The starting design is a helical minibinder of 86 residues, and its target is a bacterial RidA family protein. At the outset, modelling cannot place it on the target with any confidence.

Target sequence: MCARKTVRNSSRIPPAVGPYSQAVAWGDLLFCSGIVPLSPDTGKVSGDTIDEQTRRVLENLRTLLEDLGLDLGCVLKTTVFLSDMEHFKAFNAVYSEYFPSDPPARSTVQVARLPLDVLIEVEAIAGTSDTR

Starting sequence: GAKFKSKFKFSKEDQEILDRVLESYEEVKKEGDLEVLAKGLSDEERLKFLSVNYQKFHNMGRVAHAKTEEEAQKYLKLLKEAIASQ

A model of the two together, with the target as the first chain:
């Protein structure tokens, strides 16, 4: 493990359940693990629709960042994994509520399968020292 | 074995449940992923196995971070419900 990287955690989102960290900071960057739409209270998948699951994911991302002294405006890049590209329009409508101005760079792709058969997973890279 | 630590005291039975879930969590960390342990299961069995274990580990974590005994008992109840659904 590089001595200069720092593992970062939030107790208000679902914990890591394997050999990974919720987030890792290095230099001025924060690398967030992919977030799935789990209820932080129960650990169950939250919501049955892409709209509900997108909202849960982005709320979990927001919570993680807030606990680390950041906010969604600090996000530089998102990578969005969808179970089905037919969900793209509905996903995008919810996503735009969370990134209304100067949105991060983004990749959106369909994958063969997601953990717990969820409809969406989002990973993010954020800046930790640049507030512009 | 593994001993679950909390600032709250639990009955012997509840402590044993938490200790076993912690041991299971440590095994998953050693094996790398719940998916490894689910290999060979049908799609229905796999989804149930993953969902149950995610809930067990999540709620164990909530018990560990609980601020009040009431919160700890709430999450312990959810953990037991996940075990019962297996």
């Amino acid at each position: 493990m590089c001595a200069r990287k720092t593992v970062r955690n939030s107790s208000r989102i679902p914990p890591a359940v394997g050999p990974y960290s919720q987030a890792v900071a290095w230099g001025d960057l924060l690398f967030c693990s992919g977030i799935v739409p789990l209820s932080p209270d129960t650990g169950k998948v939250s919501g049955d629709t892409i709209d509900e699951q997108t909202r849960r994911v982005l709320e979990n991302l927001r919570t993680l960042l807030e606990d680390l002294g950041l906010d969604l405006g600090c996000v530089l890049k998102t990578t969005v994994f969808l179970s089905d590209m037919e969900h793209f329009k509905a996903f995008n409508a919810v996503y735009s509520e969370y990134f209304p101005s100067d949105p991060p760079a983004r990749s959106t792709v369909q994958v063969a399968r997601l953990p717990l058969d969820v409809l969406i997973e989002v990973e993010a890279i954020a800046g930790t020292s640049d507030t512009r | 074995g593994a001993k679950f630590k909390s600032k709250f005291k639990f009955s012997k039975e509840d402590q044993e449940i938490l200790d076993r879930v912690l041991e299971s969590y440590e095994e998953v960390k050693k094996e790398g992923d719940l998916e490894v342990l689910a290999k060979g299961l049908s799609d229905e069995e796999r989804l149930k196995f993953l969902s149950v274990n995610y809930q067990k580990f999540h709620n164990m974590g909530r018990v560990a971070h609980a601020k009040t005994e009431e919160e700890a008992q709430k999450y312990l109840k959810l953990l037991k419900e996940a075990i019962a659904s297996q």

All structures and binding outcomes here are computed, not measured. Substitutions always refer to the binder.

## Mutant 1: D33G+H58W

Binder D33 lies in the loop after helix 1 and H58 in helix 3; neither has contacts that can be assigned yet. With D33G+H58W, predicted binding is greatly improved relative to the starting design, and the mutant becomes the running best.

G33 grazes target V17, G18 and P19. W58 hydrogen-bonds to the backbone of target S11 and I13 and lies against target R12 to P15, L38 to P40 and G43. Glycine may let the loop approach while tryptophan supplies a broad contact surface, but their contributions cannot be separated.

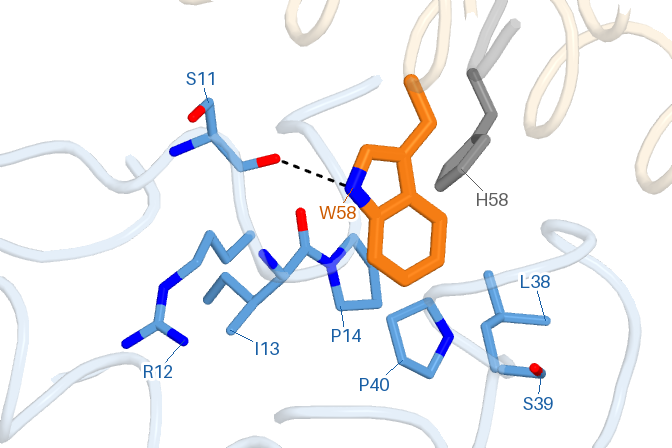
H58W, old side chain in gray and new in orange, with target S11 to P14 and L38 to P40 in blue. Dashes in these pictures mark polar contacts in a single prediction; only those that persist from model to model count as bonds in the text.

## Mutant 2: K29M+W58H

Binder K29, in helix 1, only brushes target G18, while W58 spans the target loops around I13 and P40. As a variant of the running best, K29M+W58H is predicted to be a stronger binder, and both substitutions carry forward.

M29 rests on target V17 and G18, a nonpolar patch that probably suits methionine better than lysine. The restored H58 contacts target I13, P14, P40 and G43 and hydrogen-bonds to the P40 backbone. Some helix 3 contacts disappear, but binder N59 gains a hydrogen bond to the target T42 backbone and binder Y75 reaches target D41. Either substitution could explain the gain.

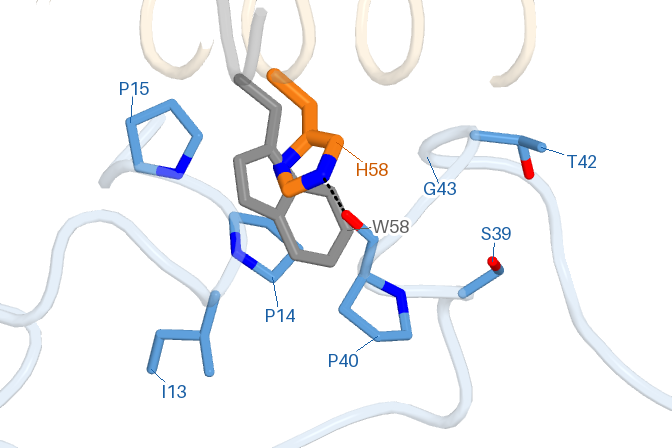
W58H among target I13, P14, P40 and G43.

## Mutant 3: E35D+R46L

Binder E35, in helix 2, skims target P115, and R46, in helix 3, sits near the like charge of target R113. Carrying E35D+R46L, the binder is severely impaired in predicted binding in relation to the running best.

Neither new residue holds a contact, and binder M29 loses target G18. Removing an apparent repulsion might seem helpful, and the contacts do not explain so large a drop.

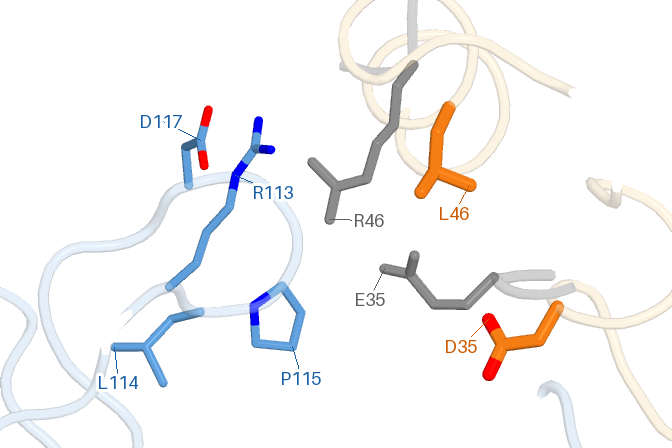
R46L and E35D near target R113, P115 and D117.

## Mutant 4: L34F

Binder L34, in helix 2, lies against target V17, and their backbones share a hydrogen bond. For L34F, the prediction is greatly weakened binding relative to the running best.

F34 still touches target V17, but the backbone bond is gone. Neighbouring contacts rearrange: binder Y25 trades its hydrogen bond to target A16 for contact with V17, binder F57 also meets V17, and binder M29 shifts to target P19. The larger ring probably disturbs the alignment with this loop.

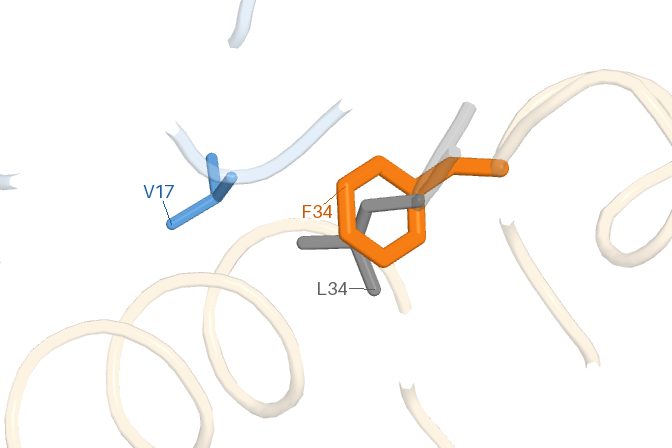
L34F beside target V17.

## Mutant 5: H58Y+R62D

Binder H58 and R62, both in helix 3, hydrogen-bond to the target P40 backbone, and R62 also leans on target R12. As a variant of the running best, H58Y+R62D is modelled as a far weaker binder.

No reliable binding arrangement emerges. Aspartate lacks arginine's reach and cannot donate its hydrogen bond, which may matter, though tyrosine could also be responsible.

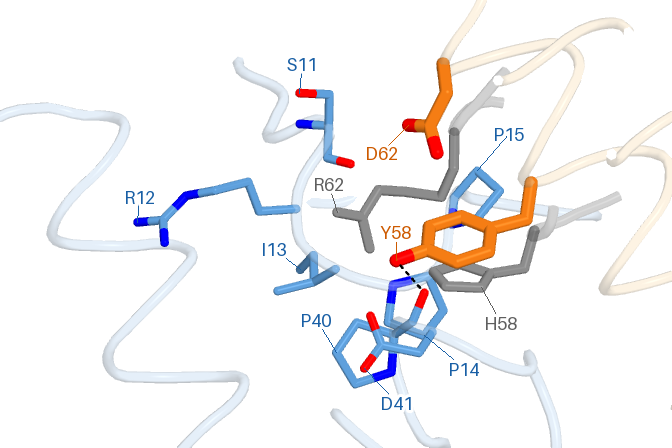
H58Y and R62D with target R12, I13, P14 and P40.

## Mutant 6: G61N

Binder G61, in helix 3, has no lasting contact with the target. Carrying G61N, the binder is improved in predicted binding, and it takes over as the running best.

N61 lightly touches target S11 and P15. Such faint contact explains little; replacing a flexible glycine may also steady the helix that carries H58 and R62.

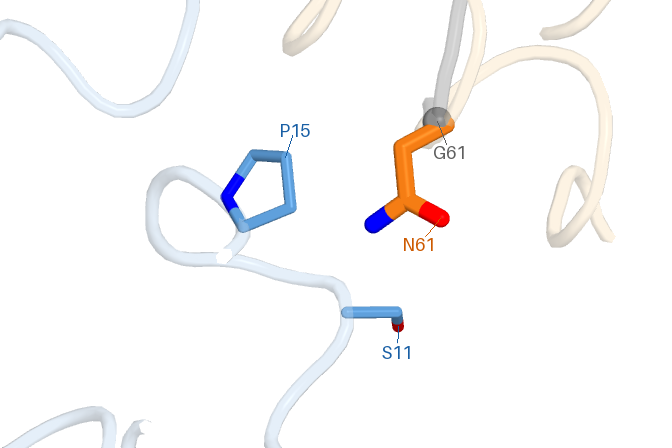
G61N with target S11 and P15.

## Mutant 7: Y54W+K74A

Binder Y54, in helix 3, sits on the hydrophobic patch of target V17, L38 and L116, while K74, in helix 4, forms a salt bridge with target D41. With Y54W+K74A, computed binding is weakened relative to the running best.

W54 covers the same residues, but A74 reaches nothing and binder Y75 also leaves target D41. Losing that hold is a plausible cause, although the larger ring may fit less well too.

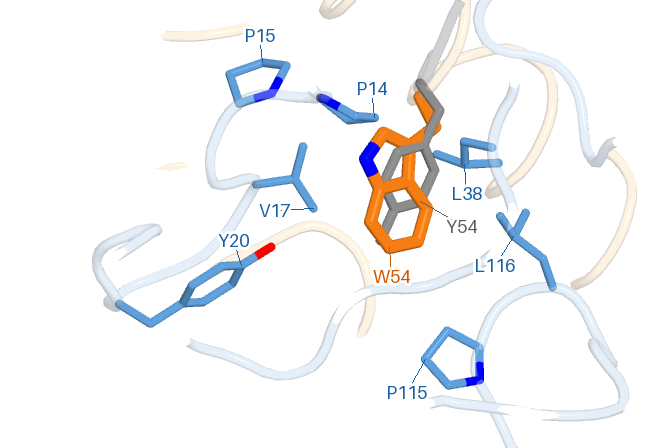
Y54W with target V17, L38 and L116.

## Mutant 8: L37V+E70A

Neither binder L37, in helix 2, nor E70, in helix 4, consistently touches the target. As a variant of the running best, L37V+E70A is predicted to be about equally effective, and it is not kept.

The new residues also stay clear of the target, which probably explains the tolerance.

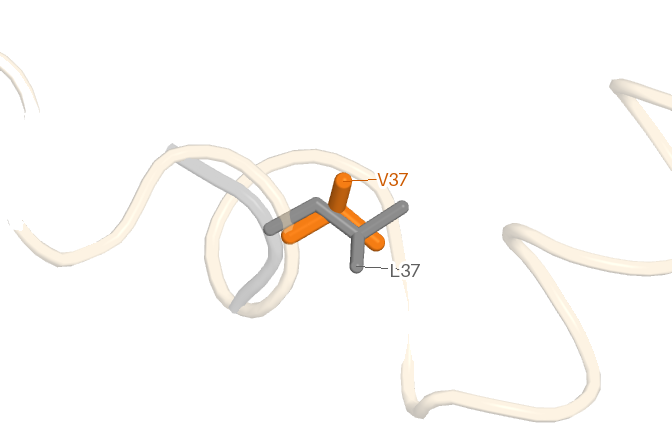
L37V, with no target residue near enough to draw.

## Mutant 9: E35D+Q55E

Binder E35 grazes target P115, and Q55, in helix 3, lies against target G43 and K44. Carrying E35D+Q55E, the binder is essentially unchanged in predicted binding, so the running best stands.

D35 makes no stable contact. E55 forms a salt bridge with target K44, but binder K74 and Y75 let go of target D41, so gain and loss may cancel. That E35D is tolerated here points to R46L as the likelier problem in mutant 3.

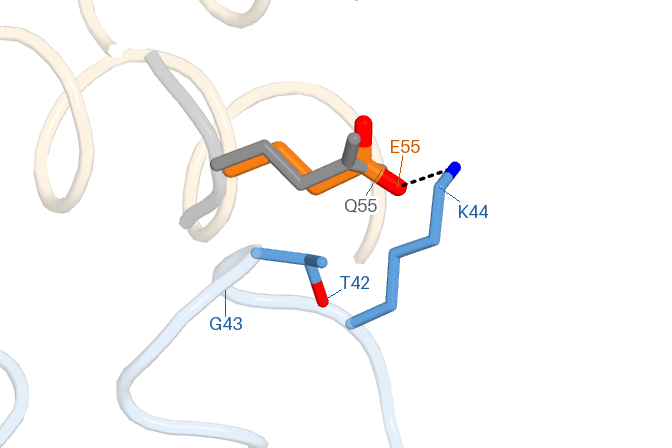
Q55E beside target T42, G43 and K44.

## Mutant 10: V28S+Y75S

Binder V28, in helix 1, just reaches target V17, and Y75, in helix 4, rests against target D41. For V28S+Y75S, predicted binding is weakened relative to the running best.

Neither serine engages the target. Binder K74 loses its salt bridge to target D41, and binder R62 its contact with target R12. Serine is probably too small to support the interface at one or both positions.

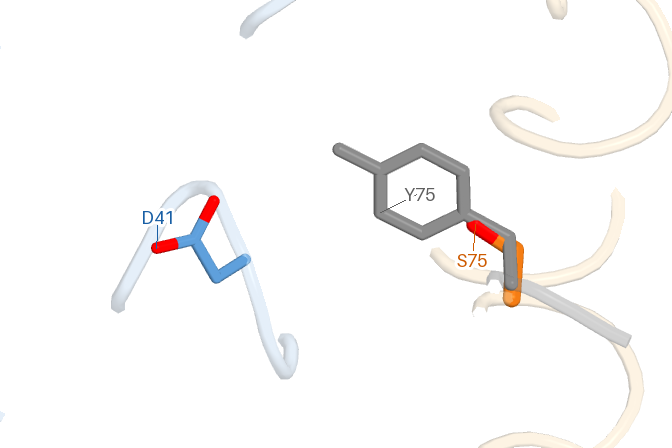
Y75S with target D41.

## Mutant 11: L34V+H58Y

Binder L34 holds target V17, while H58 sits among target I13, P14, P40 and G43. As a variant of the running best, L34V+H58Y is expected to be a much weaker binder.

V34 keeps both the contact and the backbone bond with target V17. Y58 touches more of the target than histidine does and hydrogen-bonds to the backbone of target R12 and P40, while binder K74 loses its salt bridge. These changes do not account for the size of the drop, but they show that a wider footprint need not be a better one.

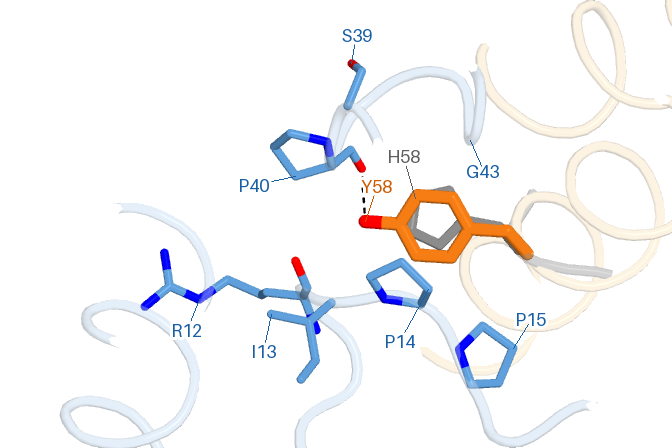
H58Y among target R12 to P15, P40 and G43.

## Mutant 12: G33D+N61G

Both substitutions restore starting residues. Binder G33 skims target V17 to P19, and N61 brushes target S11 and P15. Carrying G33D+N61G, the binder is heavily impaired in modelled binding in relation to the running best.

Neither restored residue keeps a contact. Binder L34 and Y25 lose their hydrogen bonds to target V17 and A16, and binder M29 slides to target P19. The resemblance to mutant 4 suggests that aspartate upsets the loop's alignment, on top of the loss of the favorable N61.

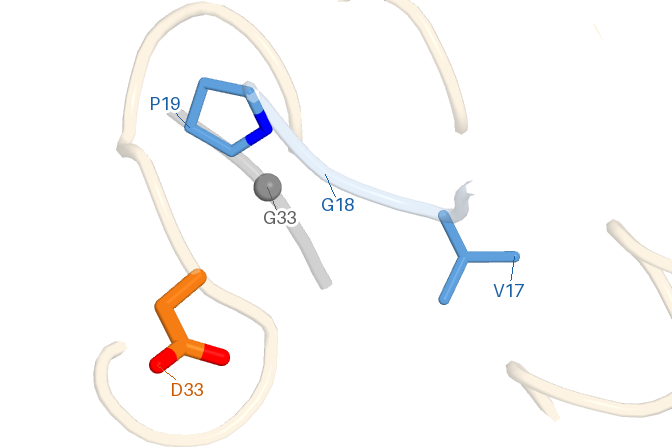
G33D beside target V17, G18 and P19.

## Mutant 13: H65Q

Binder H65, in helix 3, lies against target S11. With H65Q, binding is predicted to weaken relative to the running best.

Q65 still meets target S11, so the contacts offer no clear explanation. The flat, rigid histidine ring may simply sit better there than a flexible amide side chain.

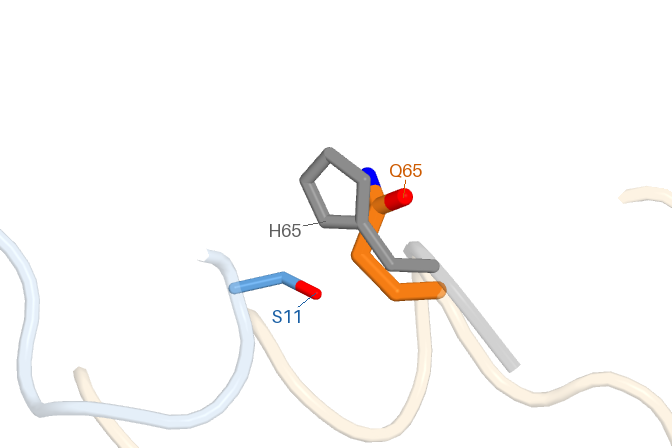
H65Q next to target S11.

## Mutant 14: L34R+R62E

Binder L34 pairs with target V17, and R62 engages target R12 and the P40 backbone. As a variant of the running best, L34R+R62E is computed to be a far weaker binder.

The mutant cannot be placed reliably, so its contacts are unknown. Arginine brings charge to a hydrophobic contact, and glutamate cannot donate a hydrogen bond to a backbone carbonyl; either could be costly.

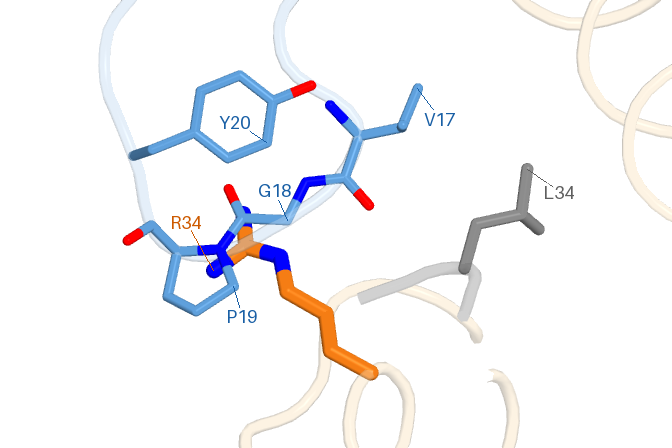
L34R, overlaid on the earlier pose, with target V17 to Y20.

## Mutant 15: L47N+R62K

Binder L47, in helix 3, makes a hydrophobic contact with target L116, and R62 bridges target R12 and P40. Carrying L47N+R62K, the binder is impaired in predicted binding in relation to the running best.

N47 stays on target L116 and adds a hydrogen bond to target D117. K62 only grazes target S11, R12 and P40, without the backbone bond, and binder K74 loses its salt bridge. Positive charge alone seems not to replace arginine's guanidinium group, though losing leucine may contribute.

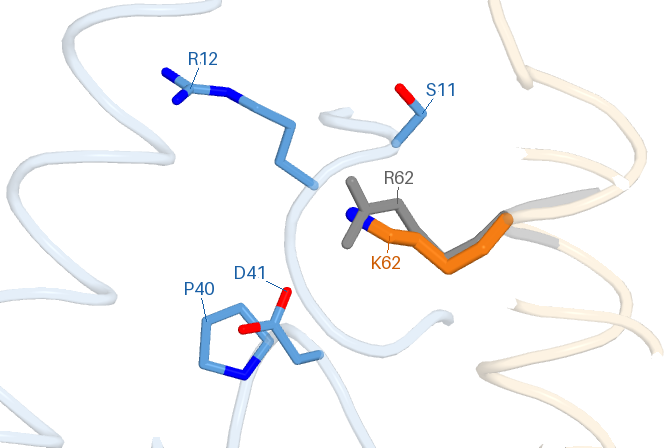
R62K with target S11, R12, P40 and D41.

## Mutant 16: G32I+H58Y

Binder G32, in the loop, lightly touches target G18 and P19, and H58 lies between the target loops bearing P14 and P40. For G32I+H58Y, the prediction is sharply weakened binding relative to the running best.

There is no dependable model of the complex. A branched side chain may crowd the glycine loop, but H58Y also appears in other large losses, so the cause stays open.

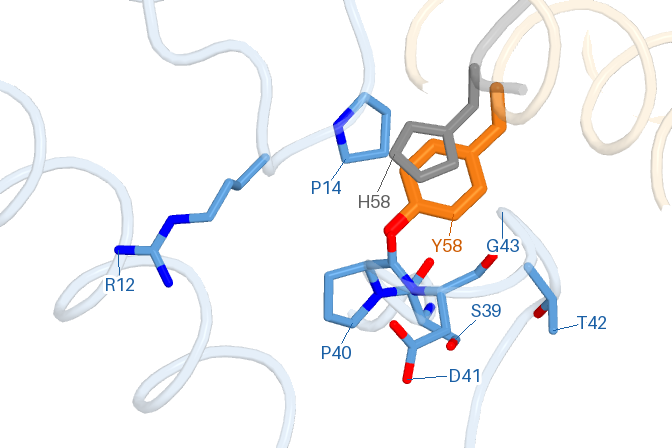
H58Y, overlaid on the earlier pose, with target R12, P14 and S39 to G43.

## Mutant 17: E35K+Y75F

Binder E35 brushes target P115, and Y75 leans on target D41. As a variant of the running best, E35K+Y75F is predicted to be a much weaker binder.

Its position on the target is uncertain, leaving no contacts to explain the result. Lysine might be unfavorable near target R113, or the tyrosine hydroxyl might matter beside target D41.

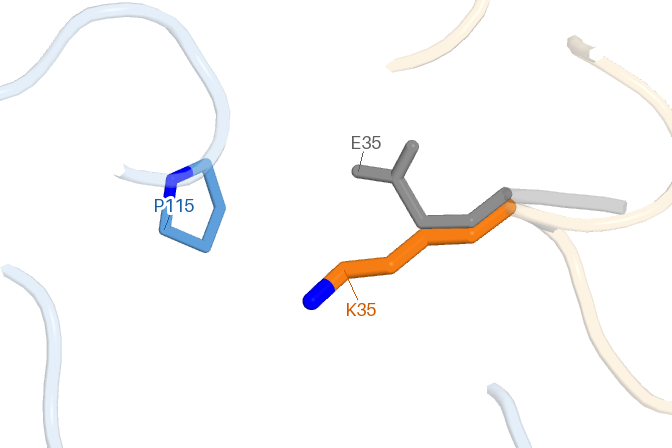
E35K near target P115.

## The best design and what the target favors

The best design overall is mutant 6, which differs from the start by K29M+D33G+G61N. It is predicted to bind far better than the start, through a confidently modelled interface on the target's loops.

Final sequence: GAKFKSKFKFSKEDQEILDRVLESYEEVMKEGGLEVLAKGLSDEERLKFLSVNYQKFHNMNRVAHAKTEEEAQKYLKLLKEAIASQ

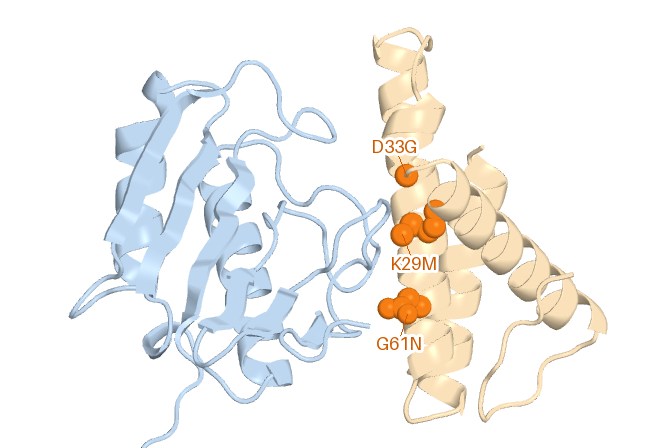
The whole final complex, with the target pale blue, the binder pale orange and the side chains changed from the start as orange spheres.

The predictions favor a binder that hydrogen-bonds to exposed loop backbone and covers the nonpolar residues nearby. Around target A16 to P19, that means binder Y25 as a hydrogen-bond partner, flexible nonpolar M29, a compact G32 and G33 loop, and leucine at 34 with its backbone paired to target V17. Binder L47 supplies a hydrophobic side chain for target L116, and Y54 an aromatic one for target V17, L38 and L116.

Further along helix 3, the favored set is H58 and R62 bonded to the target P40 backbone, N59 bonded to target T42, asparagine over glycine at 61, and histidine over glutamine at 65. Binder K74 and Y75 hold target D41, binder L78 rests on target T42, and binder D43 forms a salt bridge with target R113. Binder positions 37 and 70 tolerate the smaller residues tried.

The predictions argue directly against phenylalanine at binder position 34. From paired substitutions only, they also caution against charge at 33 or 34, bulk at 32, lysine at 35, tyrosine at 58, and replacing R46, R62, K74 or Y75. In these models, a new contact seldom pays when an established backbone bond or salt bridge is lost along with it.